# Fitting a minibinder to a histidine kinase/HSP90-like ATPase domain

The surface this binder covers is mostly helical, with exposed methionine, isoleucine and valine side chains bordered by clusters of acidic residues. It belongs to a histidine kinase/HSP90-like ATPase domain-containing protein from a Clostridiales bacterium. The binder has 76 residues and three helices.

Target sequence: MKNRSEIRMPAGAGNILPLRLFFSGMATRAGLDVDDIEDVKAAVSEACVLLMAGAGGGELRITVESGDGLWAECAVEGYEEETFDADAAGMSRIILEALADEADFFDRDGKTERLSFKFRTRV

Starting binder: MSRNLSKDERIERALDLLERIRNSPPLRDLLPRYVAKSGDYPYSAPEMFDYLFDRIRRRRRRRRRERRRRRRRRRR

Here is the predicted structure of the unmutated complex.
């Protein structure tokens, strides 16, 4: 069953848990198995960490579509630029690329501002 | 850039990265920031490392089983 949802929330670590819970529900609706649901939750955490790196304040914009697997687009907007450790951000990117079936990243001036990822059903 | 790597290559790169973090003090210094950014993430930095390592190893195992099944079907 397809379902499309959009969420906006402050870009802060305290919002990662609510997002993991939301994605767990959306992944369940998408027909993913329990192992893939755990990987979706890990991917959401990595995505948030990557987007918040170098972003002071600002807002996360999340779009999720479930139905033929799970697809998400995540962005950070309206932030103040901060220094950040590019190696640490690069770790989150590499992990996300290993967890998801597909992942794409959109950078501006060396900072990831938007990303998308997809998990396919296994049937 | 990542679109040019196969799924198996992305998995191996992540495992190589995690192995290097285990063996490299400068890279391990990144873990506390990582965990702190997660907020309510239930793991300490070492536990988060083990959790991610396990998740990615599980994905590699599933991929290897799929390749073996495909090879058996093609060889018949």
């Amino acid at each position: 069953m397809k379902n499309r949802s959009e969420i906006r929330m402050p870009a802060g670590a305290g919002n990662i848990l609510p997002l993991r819970l939301f994605f767990s529900g959306m992944a369940t609706r998408a027909g993913l198995d329990v192992d893939d649901i755990e990987d979706v939750k890990a991917a959401v955490s990595e995505a948030c960490v990557l987007l918040m790196a170098g972003a002071g304040g600002g807002e996360l914009r999340i779009t999720v579509e479930s139905g033929d697997g799970l697809w998400a687009e995540c962005a950070v907007e309206g932030y103040e630029e901060e220094t950040f450790d590019a190696d640490a951000a690069g770790m989150s990117r590499i992990i996300l690329e290993a967890l998801a079936d597909e992942a794409d990243f959109f950078d501006r001036d060396g900072k990831t501002e938007r990303l998308s990822f997809k998990f396919r059903t296994r049937v | 850039m990542s679109r040019n790597l196969s799924k198996d290559e992305r998995i191996e790169r992540a495992l190589d990265l995690l192995e290097r973090i285990r063996n490299s003090p400068p890279l391990r210094d990144l873990l506390p920031r990582y965990v702190a950014k997660s907020g309510d993430y239930p793991y300490s930095a070492p536990e988060m490392f083990d959790y991610l390592f396990d998740r990615i190893r599980r994905r590699r195992r599933r991929r290897r089983r799929e390749r073996r099944r495909r090879r058996r079907r093609r060889r018949r």

All structures and outcomes described here are computed predictions, with no experimental test behind them. Each candidate is made from and compared with the reference, the best design so far, which at first is the starting binder. Edits always refer to binder residues.

## Around the target's methionine-bearing helix

R10->Y with L30->E is predicted to be tolerated. In binder helix 1, tyrosine still rests against target E97 but gives up arginine's hydrogen bonds to the backbone of target E97 and D101. In helix 2, glutamate loses leucine's contacts with target D87, A88 and M91. These interactions appear dispensable here, but a tie leaves the reference unchanged.

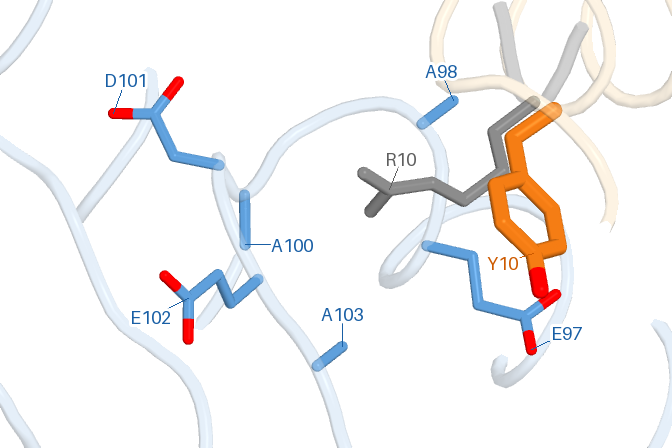
R10->Y near target E97 and D101, with the old side chain gray, the new one orange and target residues blue. Throughout, dashed lines are the polar contacts of just the one model drawn; the text counts only contacts that most of the models share.

S2->N with L52->R is expected to make little difference. Binder L52, in helix 3, lies against target I95. Arginine keeps that contact and reaches target M91, S92 and E46, the last through a salt bridge. The binder shifts, however, and its Y34 loses a hydrogen bond to target E46, so gains and losses may cancel.

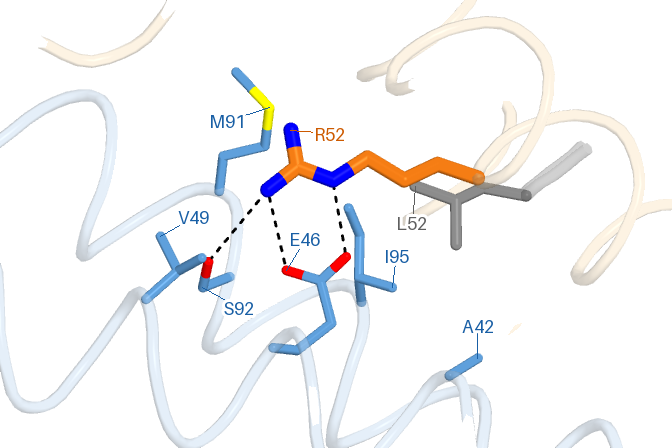
L52->R among target E46, M91, S92 and I95.

Combining K7->G and Y34->K is predicted to be harmless. Glycine removes hydrogen bonds from helix 1 to the backbone of target A98 and A100. In helix 2, lysine trades tyrosine's contacts with target E46 and V49 for a salt bridge to target E82, which may compensate.

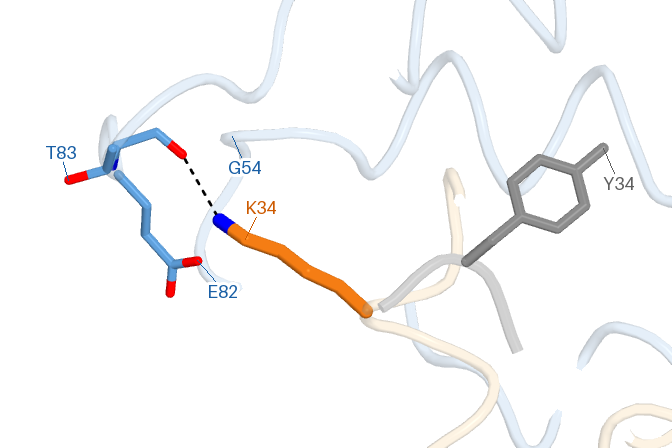
Y34->K near target E82 and T83, with the old binder overlaid on the new pose.

L30->Y with Y34->F is expected neither to help nor to hurt. The new tyrosine only grazes target D87, while phenylalanine stays against target V49 but lacks the hydroxyl that bonds to target E46. That hydrogen bond again seems optional.

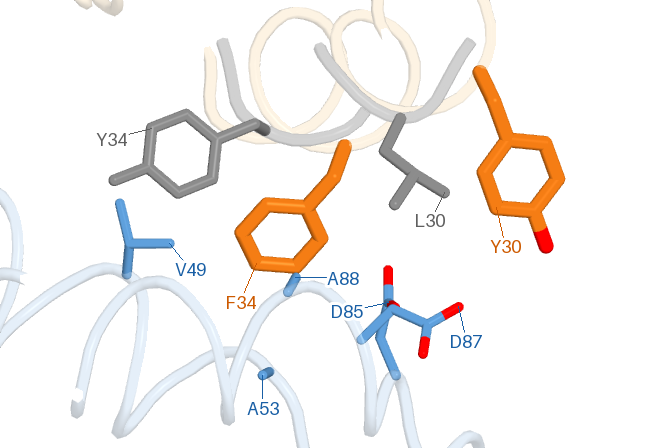
Y34->F and L30->Y near target V49, D87 and A88, with the old binder overlaid on the new pose.

## The nonpolar patch and its acidic neighbours

The pair L17->V and R59->N is predicted to be damaging. Binder L17, in helix 1, spans target M91 and I94, whereas the shorter valine reaches only I94. In helix 3, R59 forms salt bridges with target D36, D39 and D101; neutral asparagine offers just hydrogen bonds to target D39 and the L99 backbone. Either reduced packing or lost charge could be responsible.

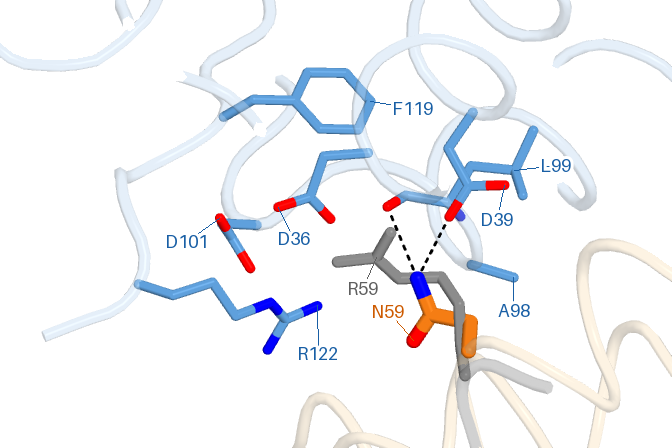
R59->N beside target D36, D39, L99 and D101.

Together, K7->S, R10->K and D40->E are predicted to be tolerated. Both helix 1 positions lose their hydrogen bonds to the target backbone, though lysine remains against target E97. In the binder's loop, position 40 moves from target L17 to target G14. Helix 1 apparently can do without those bonds.

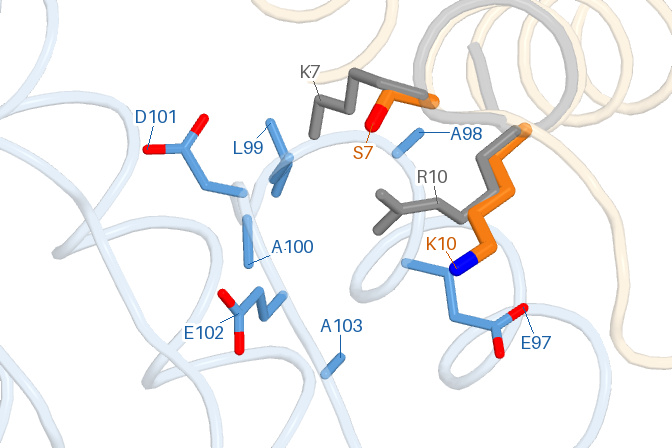
R10->K and K7->S near target E97, A98, A100 and D101.

R13->F, S38->H and Y41->F are expected to hurt severely. In the reference, binder R13 lies on target I94 and pairs with target E97, loop residue Y41 meets target R20, and S38 in helix 2 has no stable contact. The candidate cannot be placed reliably on the target, so its contacts offer no explanation.

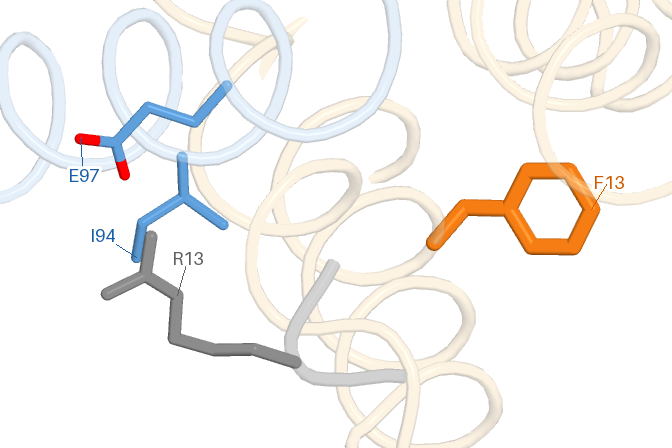
R13->F beside target I94 and E97, with the candidate overlaid on the earlier pose.

A candidate carrying L17->W and Y41->R is predicted to be harmless, though no better. Tryptophan covers both target M91 and I94, as leucine does, suggesting room for a large nonpolar side chain. Arginine loses the loop's contact with target R20, plausibly because both are positive.

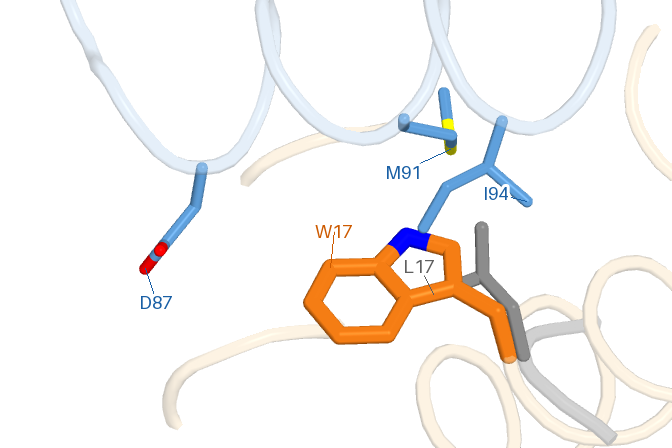
L17->W near target D87, M91 and I94.

L17->V, this time with A36->K and R62->S, is predicted to be harmful. Valine again misses target M91. Lysine in helix 2 finds no lasting partner, and serine in helix 3 gives up a salt bridge to target D36. Two setbacks sharing valine cast suspicion on it, although neither isolates it.

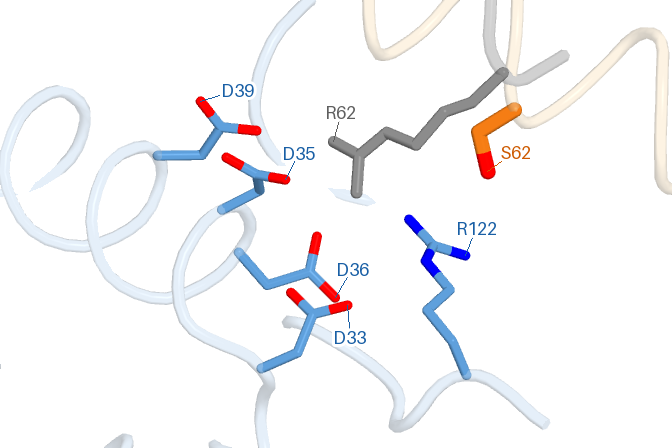
R62->S near target D35, D36 and R122.

## Helix 3 and the aspartate cluster

D40->A, Y41->P and R59->K are predicted to be tolerated as a set. The loop largely lets go of target L17 and R20. Lysine keeps the salt bridge to target D39 and the contacts with target L99, but loses target D36 and D101. One well-placed charge pair may be enough at this position.

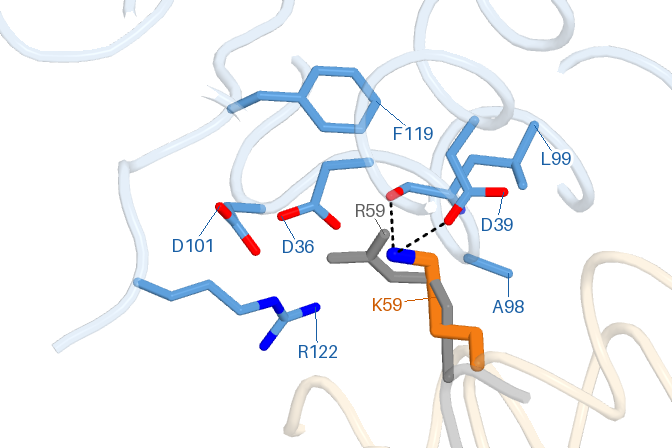
R59->K among target D36, D39, L99 and D101.

The combination of L17->I, Y51->N and R59->H is predicted to be highly damaging. Isoleucine preserves contact with target M91 and I94, which points toward the helix 3 edits. There, asparagine loses tyrosine's hydrogen bond to target E38. Histidine, usually uncharged, still meets target D39 but forms no salt bridges and no longer holds target L99.

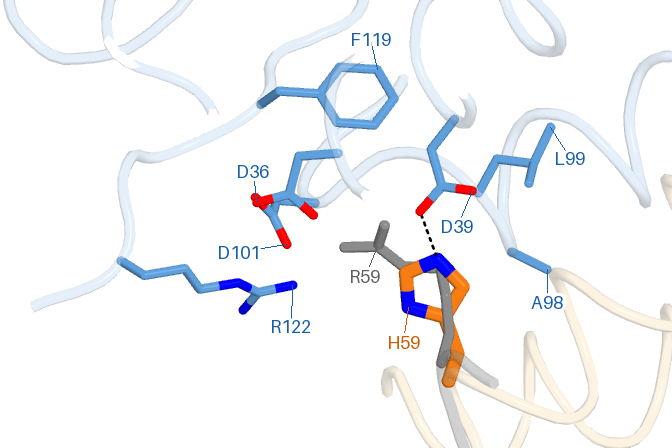
R59->H near target D36, D39, L99 and D101.

S38->T with R55->D is expected to hurt greatly. Binder R55 normally pairs with target D35 and D39, so aspartate would bring negative charge into an acidic cluster. Repulsion is a reasonable inference, but no dependable bound structure emerges, and the branched threonine may also contribute.

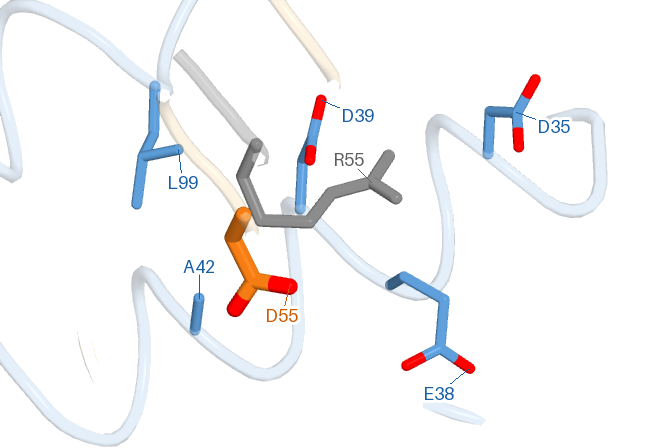
R55->D beside target D35, E38 and D39.

## Helix 2 and the contacts flanking it

K37->I with R59->K is predicted to be advantageous. Binder K37 only brushes target A13, whereas isoleucine settles against target V49, M52, A53 and D85, a largely nonpolar site suited to a hydrocarbon side chain. Binder K59 again holds target D39 and L99. Since R59->K has already appeared in a tie, the new packing is the likelier source of the gain, though it is not tested alone. Both edits enter the reference.

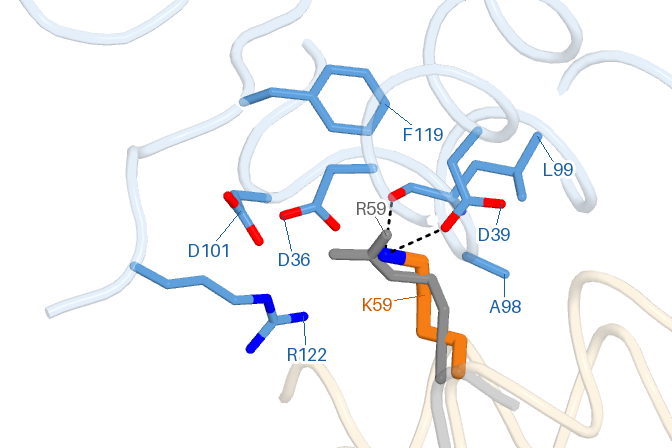
R59->K near target D39, L99 and R122.

Against this new reference, R10->F with S38->F is predicted to be very harmful. Position 10 loses its hydrogen bonds to the target backbone, and binder R13 loses target I94 and E97. The ring at position 38 makes only glancing contact with target S45. An aromatic residue at 10 is tolerated in the starting binder, so bulk at 38 may be the problem, although the contacts do not establish this.

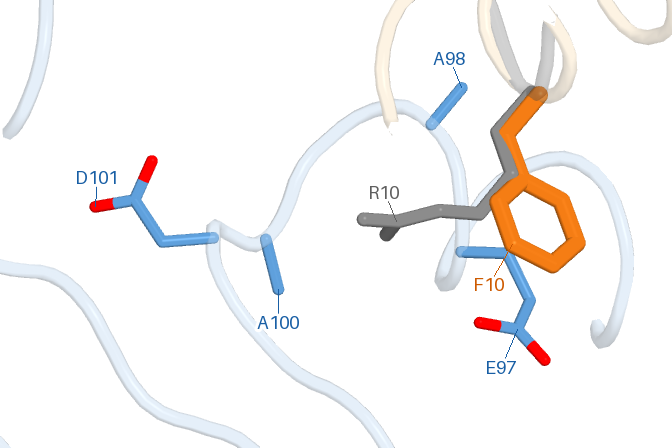
R10->F near target E97, A100 and D101.

L31->M, R55->T and R72->G together are expected to help. Methionine in helix 2 touches target M91, as leucine does, and position 72 has no stable contact before or after. Threonine gives up the salt bridges to target D35 and D39 without introducing a negative charge. Nearby, binder Y51 gains a hydrogen bond to target R20, binder I56 meets target L99, and binder R62 meets target D35. Helix 3 may sit more comfortably, but no single edit can take the credit. All three are carried forward.

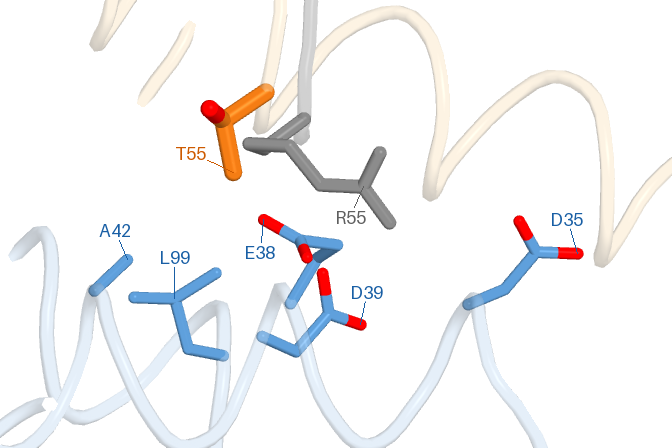
R55->T near target D35, D39, A42 and L99.

## The binder's loop and its surroundings

I37->L, D40->A and Y41->P are predicted to be harmless. Leucine retains target V49 and A53 but loses target M52. The loop gives up its contacts with target A13, G14, I16, R20 and S45, while binder I21 gains target M91. Why so much loss costs so little is unclear from the contacts. The reference stays.

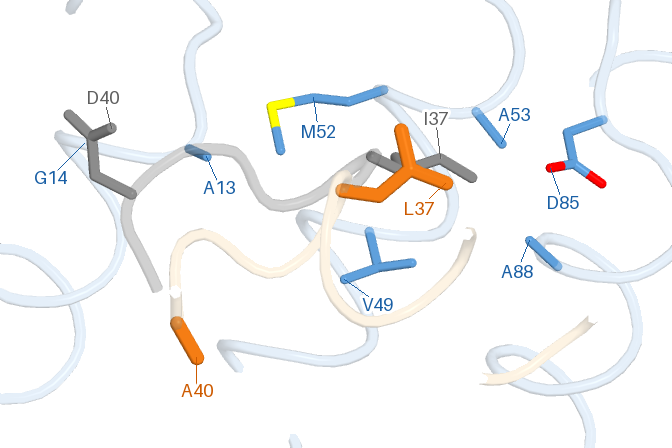
I37->L and D40->A near target A13, G14, V49, M52 and A53.

Little change is expected from P46->E with R74->P. Both positions belong to helix 3, and neither engages the target before or after. Proline can break a helix, but so near the chain's end it probably disturbs little.

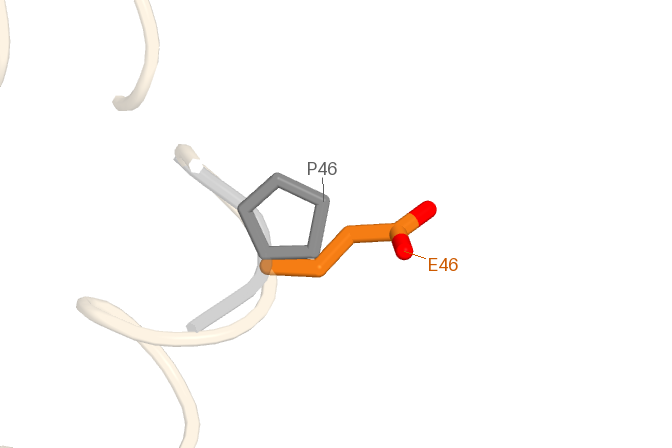
P46->E, with no target residue close enough to be drawn.

R13->N, L18->N and Y41->E are predicted to be severely damaging. Position 13 loses its salt bridge to target E97 and most of its contact with target I94. Binder L18 hardly reaches the target, so a polar replacement may instead unsettle the binder's own core. Glutamate pairs with target R20, but the binder shifts and its R33 loses target D85 and D87.

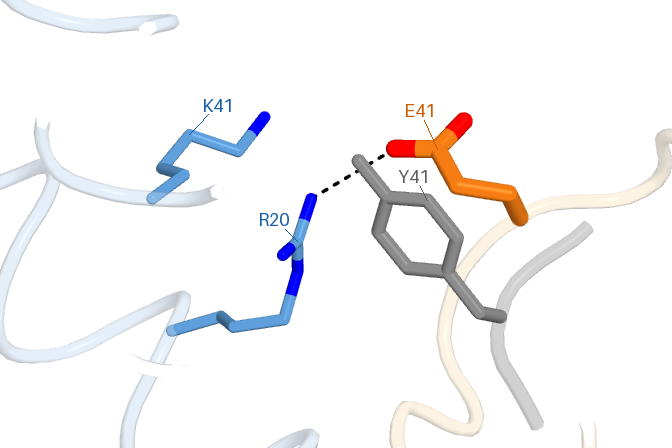
Y41->E near target R20 and K41, with the old binder overlaid on the new pose.

L30->K with D40->F is expected to hurt. Lysine abandons target D87, A88 and M91, and phenylalanine abandons target A13 and G14. Other candidates tolerate each loss separately, so the cost may come from combining them or from effects on neighbours: binder R33 loses target D87, and binder I37 loses target A53.

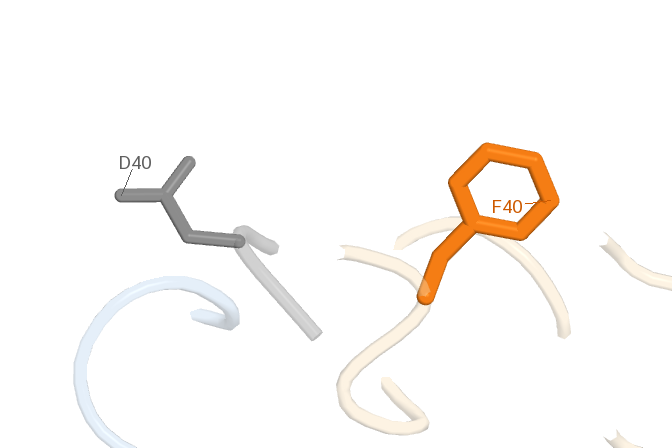
D40->F, with the old binder overlaid on the new pose and no target residue near enough to be drawn.

## The whole interface

The best design carries L31->M, K37->I, R55->T, R59->K and R72->G. Together these edits are predicted to be advantageous over the starting binder, and the interface is modelled with confidence.

Final binder: MSRNLSKDERIERALDLLERIRNSPPLRDLMPRYVAISGDYPYSAPEMFDYLFDTIRRKRRRRRRERRRRRGRRRR

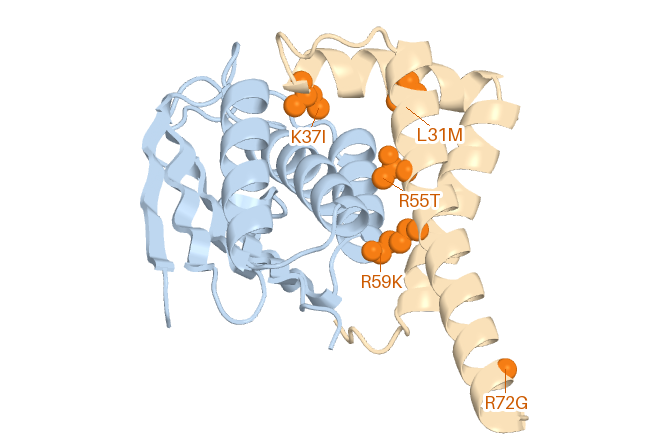
The final complex, with the target pale blue, the binder pale orange and side chains that differ from the start as orange spheres.

The predictions favor nonpolar cover over two target patches. Binder position 17 should span target M91 and I94, supported by binder L30 and M31 on the methionine, while an aliphatic residue at 37 covers target V49, M52 and A53. Around these patches they favor positive side chains: arginine or lysine at 59 for target D39, with binder R13 facing target E97 and binder R33 facing target D85 and D87. A small neutral residue serves at 55, and binder positions 7, 10, 34, 40 and 41 each accept some variation.

Because every candidate combines edits, the warnings are inferences. The predictions argue against valine at 17, an acid at 55, loss of positive charge at 13 or 59, a polar residue at 18, and giving up the contacts at 30 and 40 together. They also favor keeping the small serine at 38, since every candidate that enlarges it fares far worse.